# Designing a helical minibinder against NusG

A binder of the transcription termination/antitermination protein NusG from Bacillota faces a chemically mixed site. Aromatic rings, exposed backbone and charged side chains lie close together, so nonpolar surface must be covered without stranding polar groups. No binding was measured in this work: every structure and every effect described came from a structure prediction model.

Target sequence: MSDAAKWYVVHTYSGYENKVASSIEKAVENRKLHDLITAVNIPVERVTEVKDGKTREIERKLFPGYVLVKMILTDESWYLVRNTRGCTGFVGPNSNKPLPLSDEEVLKMGVEKREIEINYQLGDSVRVIDGPLAGFIGVVDELEPEKNKVRVVVSMFGRETPVELELDQVETLGD

Starting binder sequence: SAEELYERWMSRNREVEGRMKSYMERIEEMEERGEDPDELWEEFRETFEREGVLLYGDLMAFVRALQ

Co-folded model of the target and the binder:
Amino acid sequence: MSDAAKWYVVHTYSGYENKVASSIEKAVENRKLHDLITAVNIPVERVTEVKDGKTREIERKLFPGYVLVKMILTDESWYLVRNTRGCTGFVGPNSNKPLPLSDEEVLKMGVEKREIEINYQLGDSVRVIDGPLAGFIGVVDELEPEKNKVRVVVSMFGRETPVELELDQVETLGD
Amino acid sequence: SAEELYERWMSRNREVEGRMKSYMERIEEMEERGEDPDELWEEFRETFEREGVLLYGDLMAFVRALQ
């Protein structure tokens, strides 16, 4: 019985995630390796911006510089991914032996979307309670309850970072 | 806390990104001259290959601290 495909984390130059993903997919197609490499994922959230009645959707990466690859680890699949331009290698405890993510870790790096009634509004101070940024505190910058989206400006390491979250990933600080 | 773990991971990630930038600029210059940057891409990969090992602990500590 061959091993099942598992998710691996690949480090890239920030800004090359789409190029790396596309290059991997193209190489898989060219070399007919669909049995070994079955998916490539770049964890993103979509941010909806409404300004003067105009709606725009902007993609923001949750983990800049990282790409997830679902694959069976072999010398061939390893070399294909490792040799992709922009890729520095697999993220793991040993540079020559990548360690796959557990199912729980994959879920925690993903994004869940739900419609939910909320107790916060624009300008409120909120805490992220679910998802990859749980524990961070920020201020609500944009709110689209219809699309199950809220944008929160989180202060991280002295830098303000807007992130798009789902409504149920955020709660008011109660003040 | 998850915030402390994120800050530690991002701090190291930012440092690595800064060192990568000079390689990206050099590769872009080669491409503008019509030269094949294959050797420079190889040097880039070899130079930063260990960063995945160094980043692993911080990243996974942050991920595992999430609900």

The 67-residue binder engaged the site with two helices. The first ran past target Tyr66, Ser14, Tyr13 and Tyr16, while the second stretched from target Arg85, across Thr88 and Pro93, to Glu105 and Lys108. Each round applied substitutions to the best design so far and was judged against it.

## The surface around target His11 and Tyr13

In round 1, M20F+L55F was predicted to disfavor complex formation. Binder Met20 had rested against target Tyr13, and Leu55 against target His11. The phenylalanines made only glancing contacts, and binder Trp9 lost its hydrogen bond to target Tyr66. Rigid rings may have fitted less well than the aliphatic chains, and the starting design was retained.

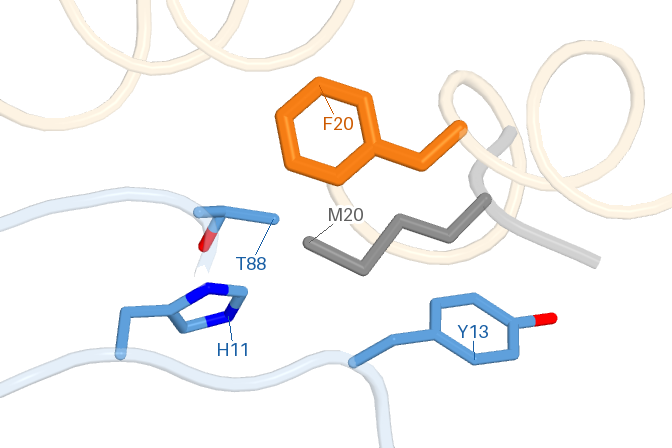
M20F is shown with target His11, Tyr13 and Thr88, with the old side chain in gray, the new one in orange and target residues in blue. These views use one predicted model apiece and draw its polar contacts as dashes; the discussion ignores those that don't recur across predictions.

Incorporating N13D+L55V in round 2 was predicted to boost affinity. Binder Asp13 kept the hydrogen bond that asparagine had made to target Tyr66 and also lay against its ring, while Val55 exchanged target His11 for Tyr66 and Val91. Binder Gly52 gained a backbone hydrogen bond to target Gly92. A carboxylate is a good acceptor for a tyrosine hydroxyl, although either substitution could have produced the gain. Both were carried forward.

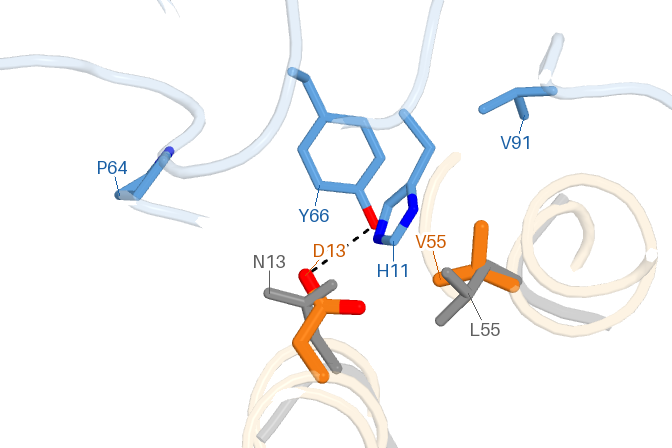
N13D and L55V are shown with target His11, Pro64, Tyr66 and Val91.

According to the model, R45I+F48Y+L66K in round 3 likely diminished binding greatly. Binder Arg45 had hydrogen-bonded to the backbone of target Asn83, Phe48 had covered target Thr88, and Leu66 had met target Lys108. Isoleucine cannot donate that bond, and the new lysine risked repelling Lys108. The complex could not be placed reliably, however, so these explanations remained conjecture.

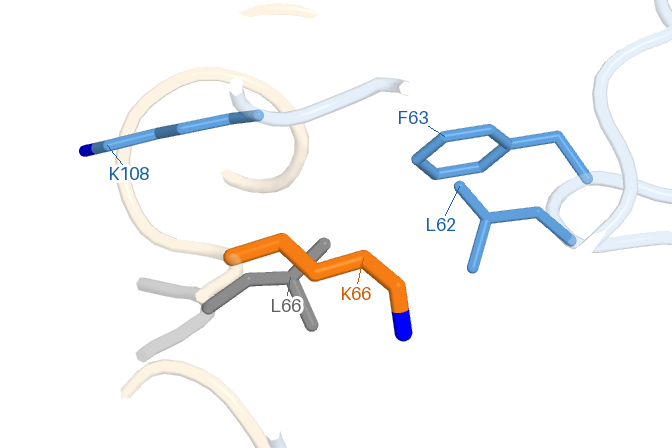
L66K is shown with target Leu62, Phe63 and Lys108.

For K21A+M24S, in round 4, the forecast was much weaker binding. Binder Lys21 had leaned on target Tyr13, and Met24 on both Tyr13 and Tyr16. Alanine made no lasting contact, while serine hydrogen-bonded to Tyr13 but left Tyr16. New salt bridges elsewhere did not compensate, which suggested that these rings needed nonpolar cover.

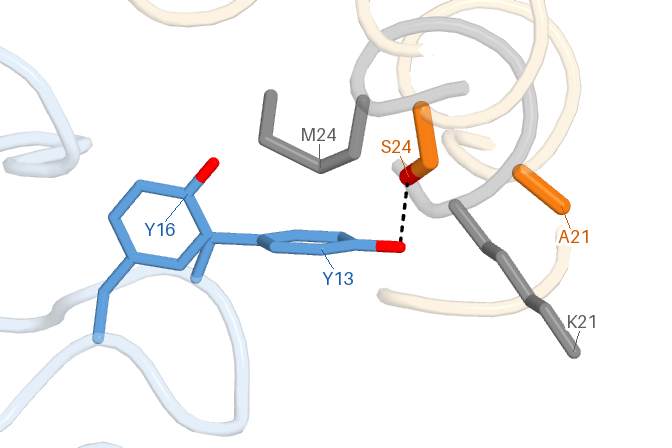
M24S and K21A are shown with target Tyr13 and Tyr16.

## The stretch from target Thr88 to Pro93

In round 5, F48K+M60I was predicted to disfavor complex formation strongly. Binder Phe48 had adjoined target Thr88, and Met60 had spanned target Leu101 and Glu105. No dependable arrangement emerged for the variant. The cost of burying a lysine charge near Thr88 was one plausible cause.

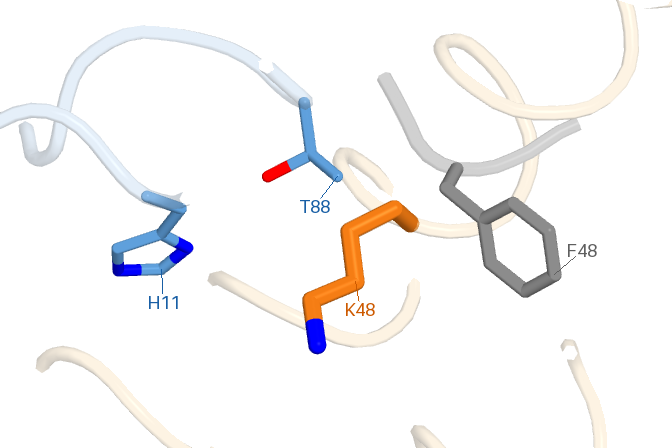
F48K is shown with target His11 and Thr88.

Introducing G52E+Y56H+M60E in round 6 was expected to reduce affinity sharply, and again the binder's placement was uncertain. Binder Gly52 had bonded to the backbone of target Gly92, Tyr56 had lain along target Val91, Gly92 and Pro93, and Met60 had touched Leu101 and Glu105. Two new acids and a smaller, more polar ring probably suited this largely nonpolar stretch poorly.

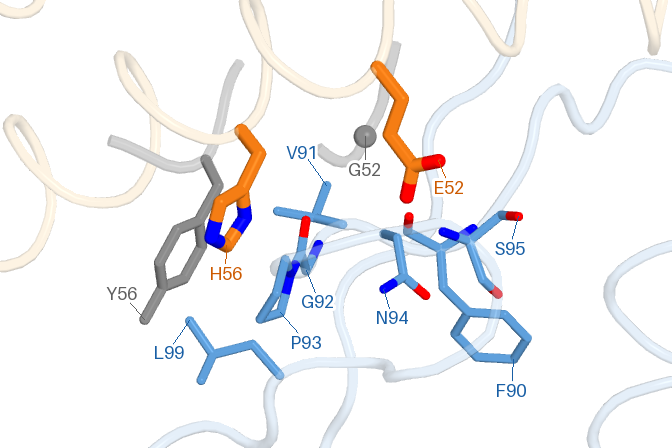
Y56H and G52E are shown with target Val91, Gly92, Pro93 and neighboring residues.

The model indicated that W41M+G52Y, in round 7, likely diminished binding severely. Binder Trp41 had bridged target Tyr16, Arg85 and Gly86, whereas methionine held no stable contact. Tyr52 gave up the glycine's backbone bond but reached target His11 and hydrogen-bonded to Thr88. Since position 52 gained partners, loss of the broad indole was the likelier cause, though it was not tested alone.

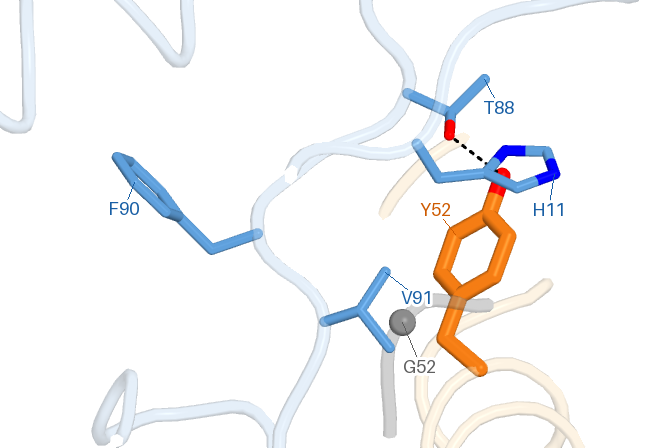
G52Y is shown with target His11, Thr88, Phe90 and Val91.

The prediction for F48H+E51S+Y56E in round 8 was far poorer binding, with the binder shifting on the target. Binder His48 stayed against target Thr88 and bonded to its backbone, while Ser51 lost the glutamate's faint contacts with His11 and Thr88. Glu56 reached target Val91 and Gly92 but not Pro93, and the Gly52 backbone bond disappeared. A tyrosine ring stacked against proline may have helped to hold the helix in register.

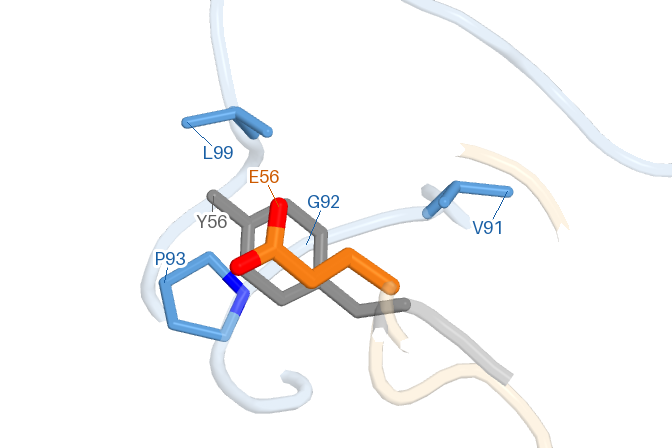
Y56E is shown with target Val91, Gly92, Pro93 and Leu99, with the old binder laid onto the new pose.

In round 9, M24V+G52L was predicted to favor complex formation. Binder Val24 preserved the methionine's contacts with target Tyr13 and Tyr16. Leu52 traded the backbone bond for packing against target His11, Thr88 and Gly89, apparently filling space that glycine had left empty. Binder Glu28 gained a hydrogen bond to target Tyr16, although Phe48 and Val55 lost contacts. Both substitutions entered the best design so far.

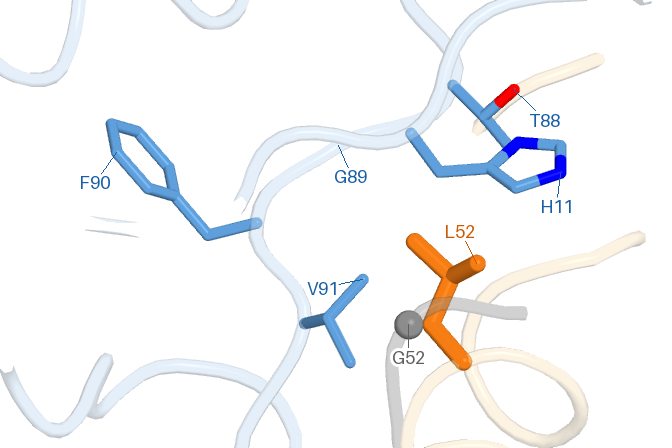
G52L is shown with target His11, Thr88, Gly89, Phe90 and Val91.

## The polar loops and the target helix bearing Glu105

Incorporating R45K+V63W+R64Q in round 10 was predicted to reduce affinity substantially. Binder Arg45 had hydrogen-bonded to the backbone of target Arg82, Asn83, Thr84 and Cys87. Lysine lost these bonds while remaining near the like charge of Arg82. Binder Trp63 left target Phe63 and Glu105 for a nonpolar patch including Val9 and Leu101, and Gln64 gave up the bonds to Glu105 and Lys108. Any of these changes could have contributed.

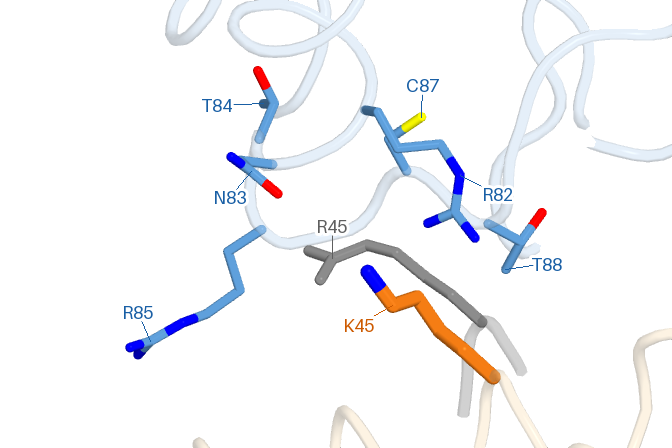
R45K is shown with target Arg82, Asn83, Thr84, Arg85, Cys87 and Thr88.

By the model's account, E17Q+F44I+F62Y in round 11 likely enhanced binding. Binder Glu17 had lacked a persistent partner, but Gln17 hydrogen-bonded to target His11 and the backbone of Thr12 and Ser14. Unlike a carboxylate, an amide can donate as well as accept, which may explain the fit. Binder Ile44 and Tyr62 kept their predecessors' contacts with target Thr88 and Phe63, respectively. Glutamine made the most visible difference, but its effect was not isolated, and all three were retained.

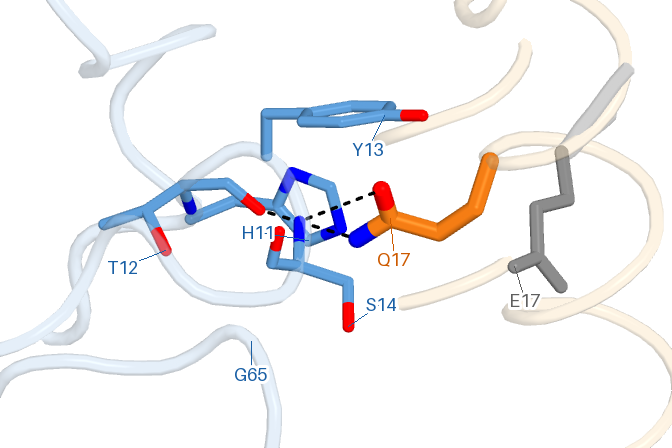
E17Q is shown with target His11, Thr12, Tyr13, Ser14 and Gly65.

For D38P+M60I, in round 12, the expectation was weaker binding. Proline removed the salt bridge from binder Asp38 to target Arg85, although binder Glu31 formed another. Ile60 only grazed target Leu101 and Glu105, where methionine had fitted closely. The lost charge, the altered helix backbone or the looser packing could each have mattered.

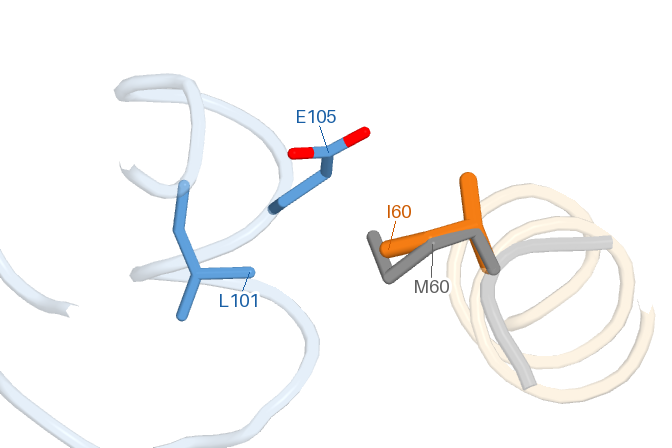
M60I is shown with target Leu101 and Glu105.

In round 13, E49A+V55L+R64H was predicted to leave complex formation about unchanged, and was not adopted. Binder Ala49 lost the glutamate's hydrogen bond to target Ser95, and Leu55 brushed His11 and Tyr66, where valine had sat firmly against Tyr66. Binder His64 replaced the salt bridge to target Glu105 with a hydrogen bond and kept the backbone bond to Lys108. Neither charged side chain therefore appeared essential.

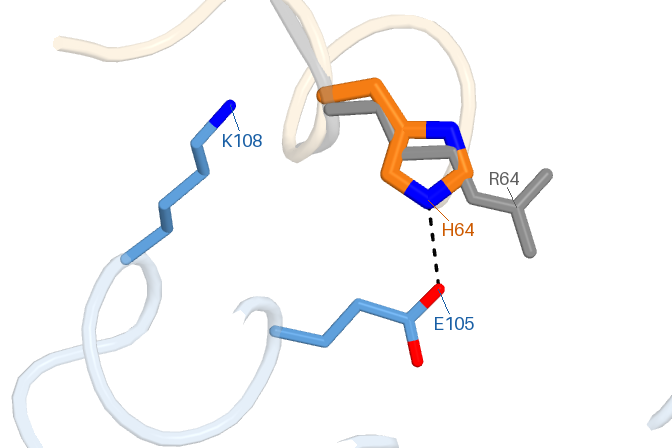
R64H is shown with target Glu105 and Lys108.

Introducing E42D+R45K+V55F in round 14 was expected to lower affinity. The shorter binder Asp42 lost the salt bridge to target Arg82, and Lys45 kept only the Cys87 bond from the arginine's backbone network. Binder Phe55 moved from target Tyr66 to His11. As in round 10, lysine seemed a poor replacement for a guanidinium group, which can address several carbonyls at once.

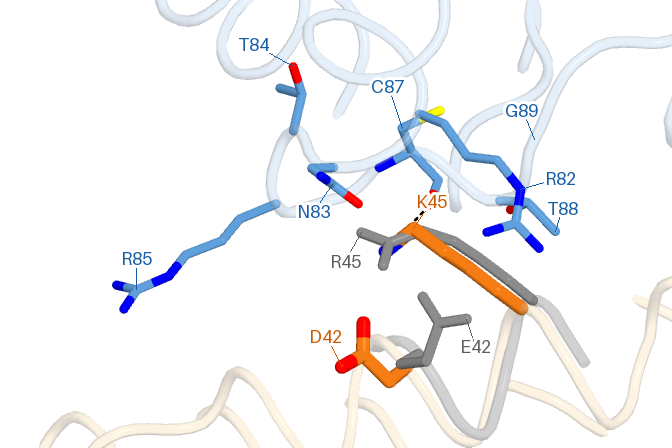
R45K and E42D are shown with target Arg82, Asn83, Thr84, Cys87 and Thr88.

## The aromatic contacts and their margins

The model suggested that D13P+Y56R, in round 15, likely diminished binding drastically, and it gave no trustworthy complex. Binder Asp13 had hydrogen-bonded to target His11 and Tyr66, and Tyr56 had covered target Val91 through Pro93. Proline cannot make those bonds and tends to disrupt a helix, while arginine would bring charge to a nonpolar patch. Either could have sufficed.

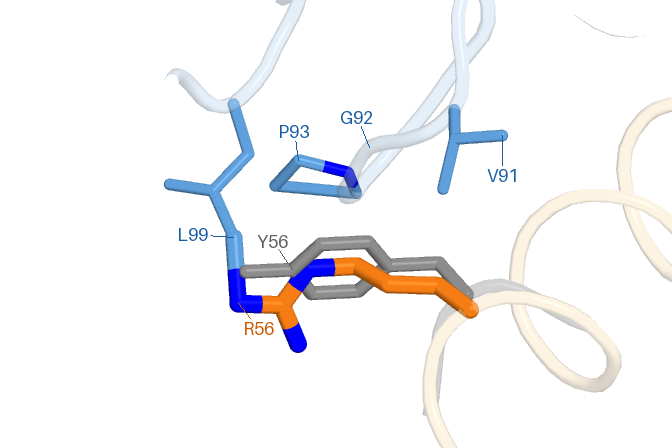
Y56R is shown with target Val91, Gly92, Pro93 and Leu99.

The forecast for I44V+M60D+R64Q in round 16 was essentially unchanged binding, so the best design so far stood. Binder Val44 drew back from target Thr88, Asp60 left Leu101 and Glu105, and Gln64 lost its bonds to Glu105 and Lys108. New contacts from binder Tyr6 and Met10 near target Phe63 and Tyr66 may have compensated. This tolerance suggested that positions 60 and 64 were not the main cause of earlier losses.

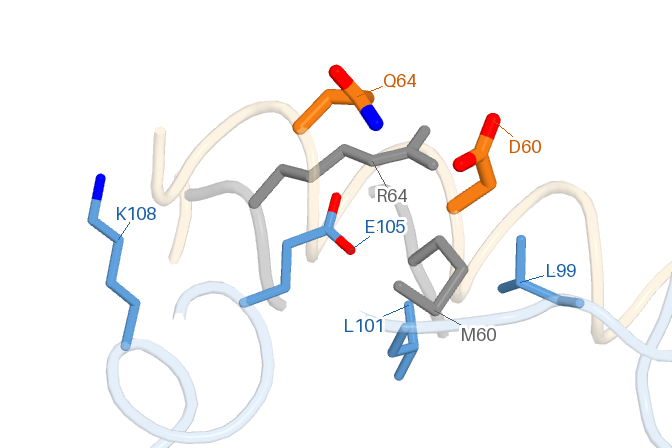
M60D and R64Q are shown with target Leu99, Leu101, Glu105 and Lys108.

In round 17, Q17N+V24Y+E28Y was predicted to disfavor complex formation. Binder Asn17, a methylene shorter than glutamine, kept the backbone bond to target Ser14 but lost those to His11 and Thr12. Tyr24 touched target Tyr13 but no longer Tyr16, and Tyr28 forfeited the glutamate's hydrogen bond to Tyr16. Shorter reach and the uncovering of Tyr16 were both plausible causes.

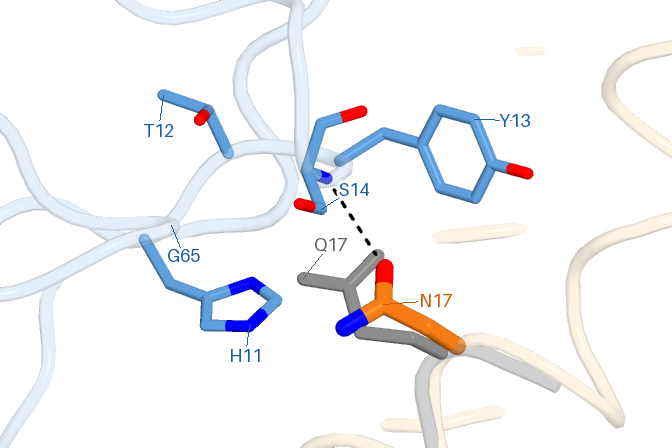
Q17N is shown with target His11, Thr12, Tyr13, Ser14 and Gly65.

Incorporating M20Y+W41Q+R64Y in round 18 was predicted to reduce affinity greatly. Binder Tyr20 lost the methionine's contact with target Thr88. Gln41 hydrogen-bonded to target Tyr13 and Gly86 but abandoned Tyr16, while Tyr64 bonded to Glu105 and lost Lys108. Binder Trp9 and Asp13 also lost their hydrogen bonds to target Tyr66. The new polar contacts apparently could not offset these losses.

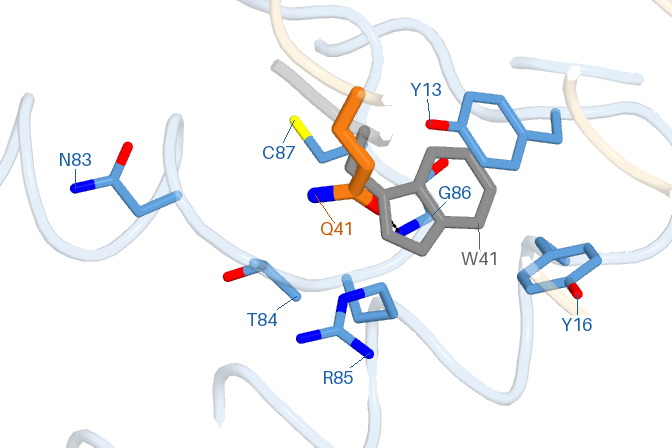
W41Q is shown with target Tyr13, Tyr16, Arg85, Gly86 and neighboring residues.

## What the predictions favor at this site

The best design overall came from round 11 and carried N13D+E17Q+M24V+F44I+G52L+L55V+F62Y. It was predicted to bind far better than the starting design, and its interface was modelled with confidence.

Final binder sequence: SAEELYERWMSRDREVQGRMKSYVERIEEMEERGEDPDELWEEIRETFERELVLVYGDLMAYVRALQ

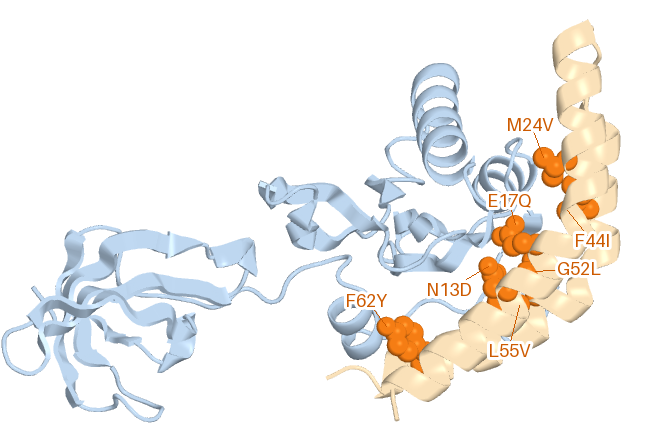
The whole final complex is shown with the target in pale blue, the binder in pale orange and the side chains that differ from the start as orange spheres.

Because substitutions were always combined, preferences at single positions remained inferences. The predictions favored broad aromatic side chains at binder positions 41 and 56: tryptophan over target Tyr16, Arg85 and Gly86, and tyrosine along Val91 to Pro93. Between them they favored aliphatic residues, with methionine at 20, valine at 24, leucine at 52 and valine or leucine at 55. Binder Trp9, Leu59, Tyr62 and Val63 covered the region of target Phe63 and Tyr66.

The favored polar groups had specific partners: binder Asp13 for target His11 and Tyr66, Gln17 for His11 and the adjoining backbone, and Arg45 for the backbone between Arg82 and Cys87. Acidic binder residues complemented target Arg82 and Arg85, while positions 44, 49, 60 and 64 allowed some variation.

The predictions argued against rings at binder positions 20, 24 and 55, proline at 13 or 38, and any of the tested replacements for Trp41, Arg45, Phe48 or Tyr56. Above all, they disfavored exchanging nonpolar cover at the center of the site for polar or charged side chains, even when these formed new hydrogen bonds.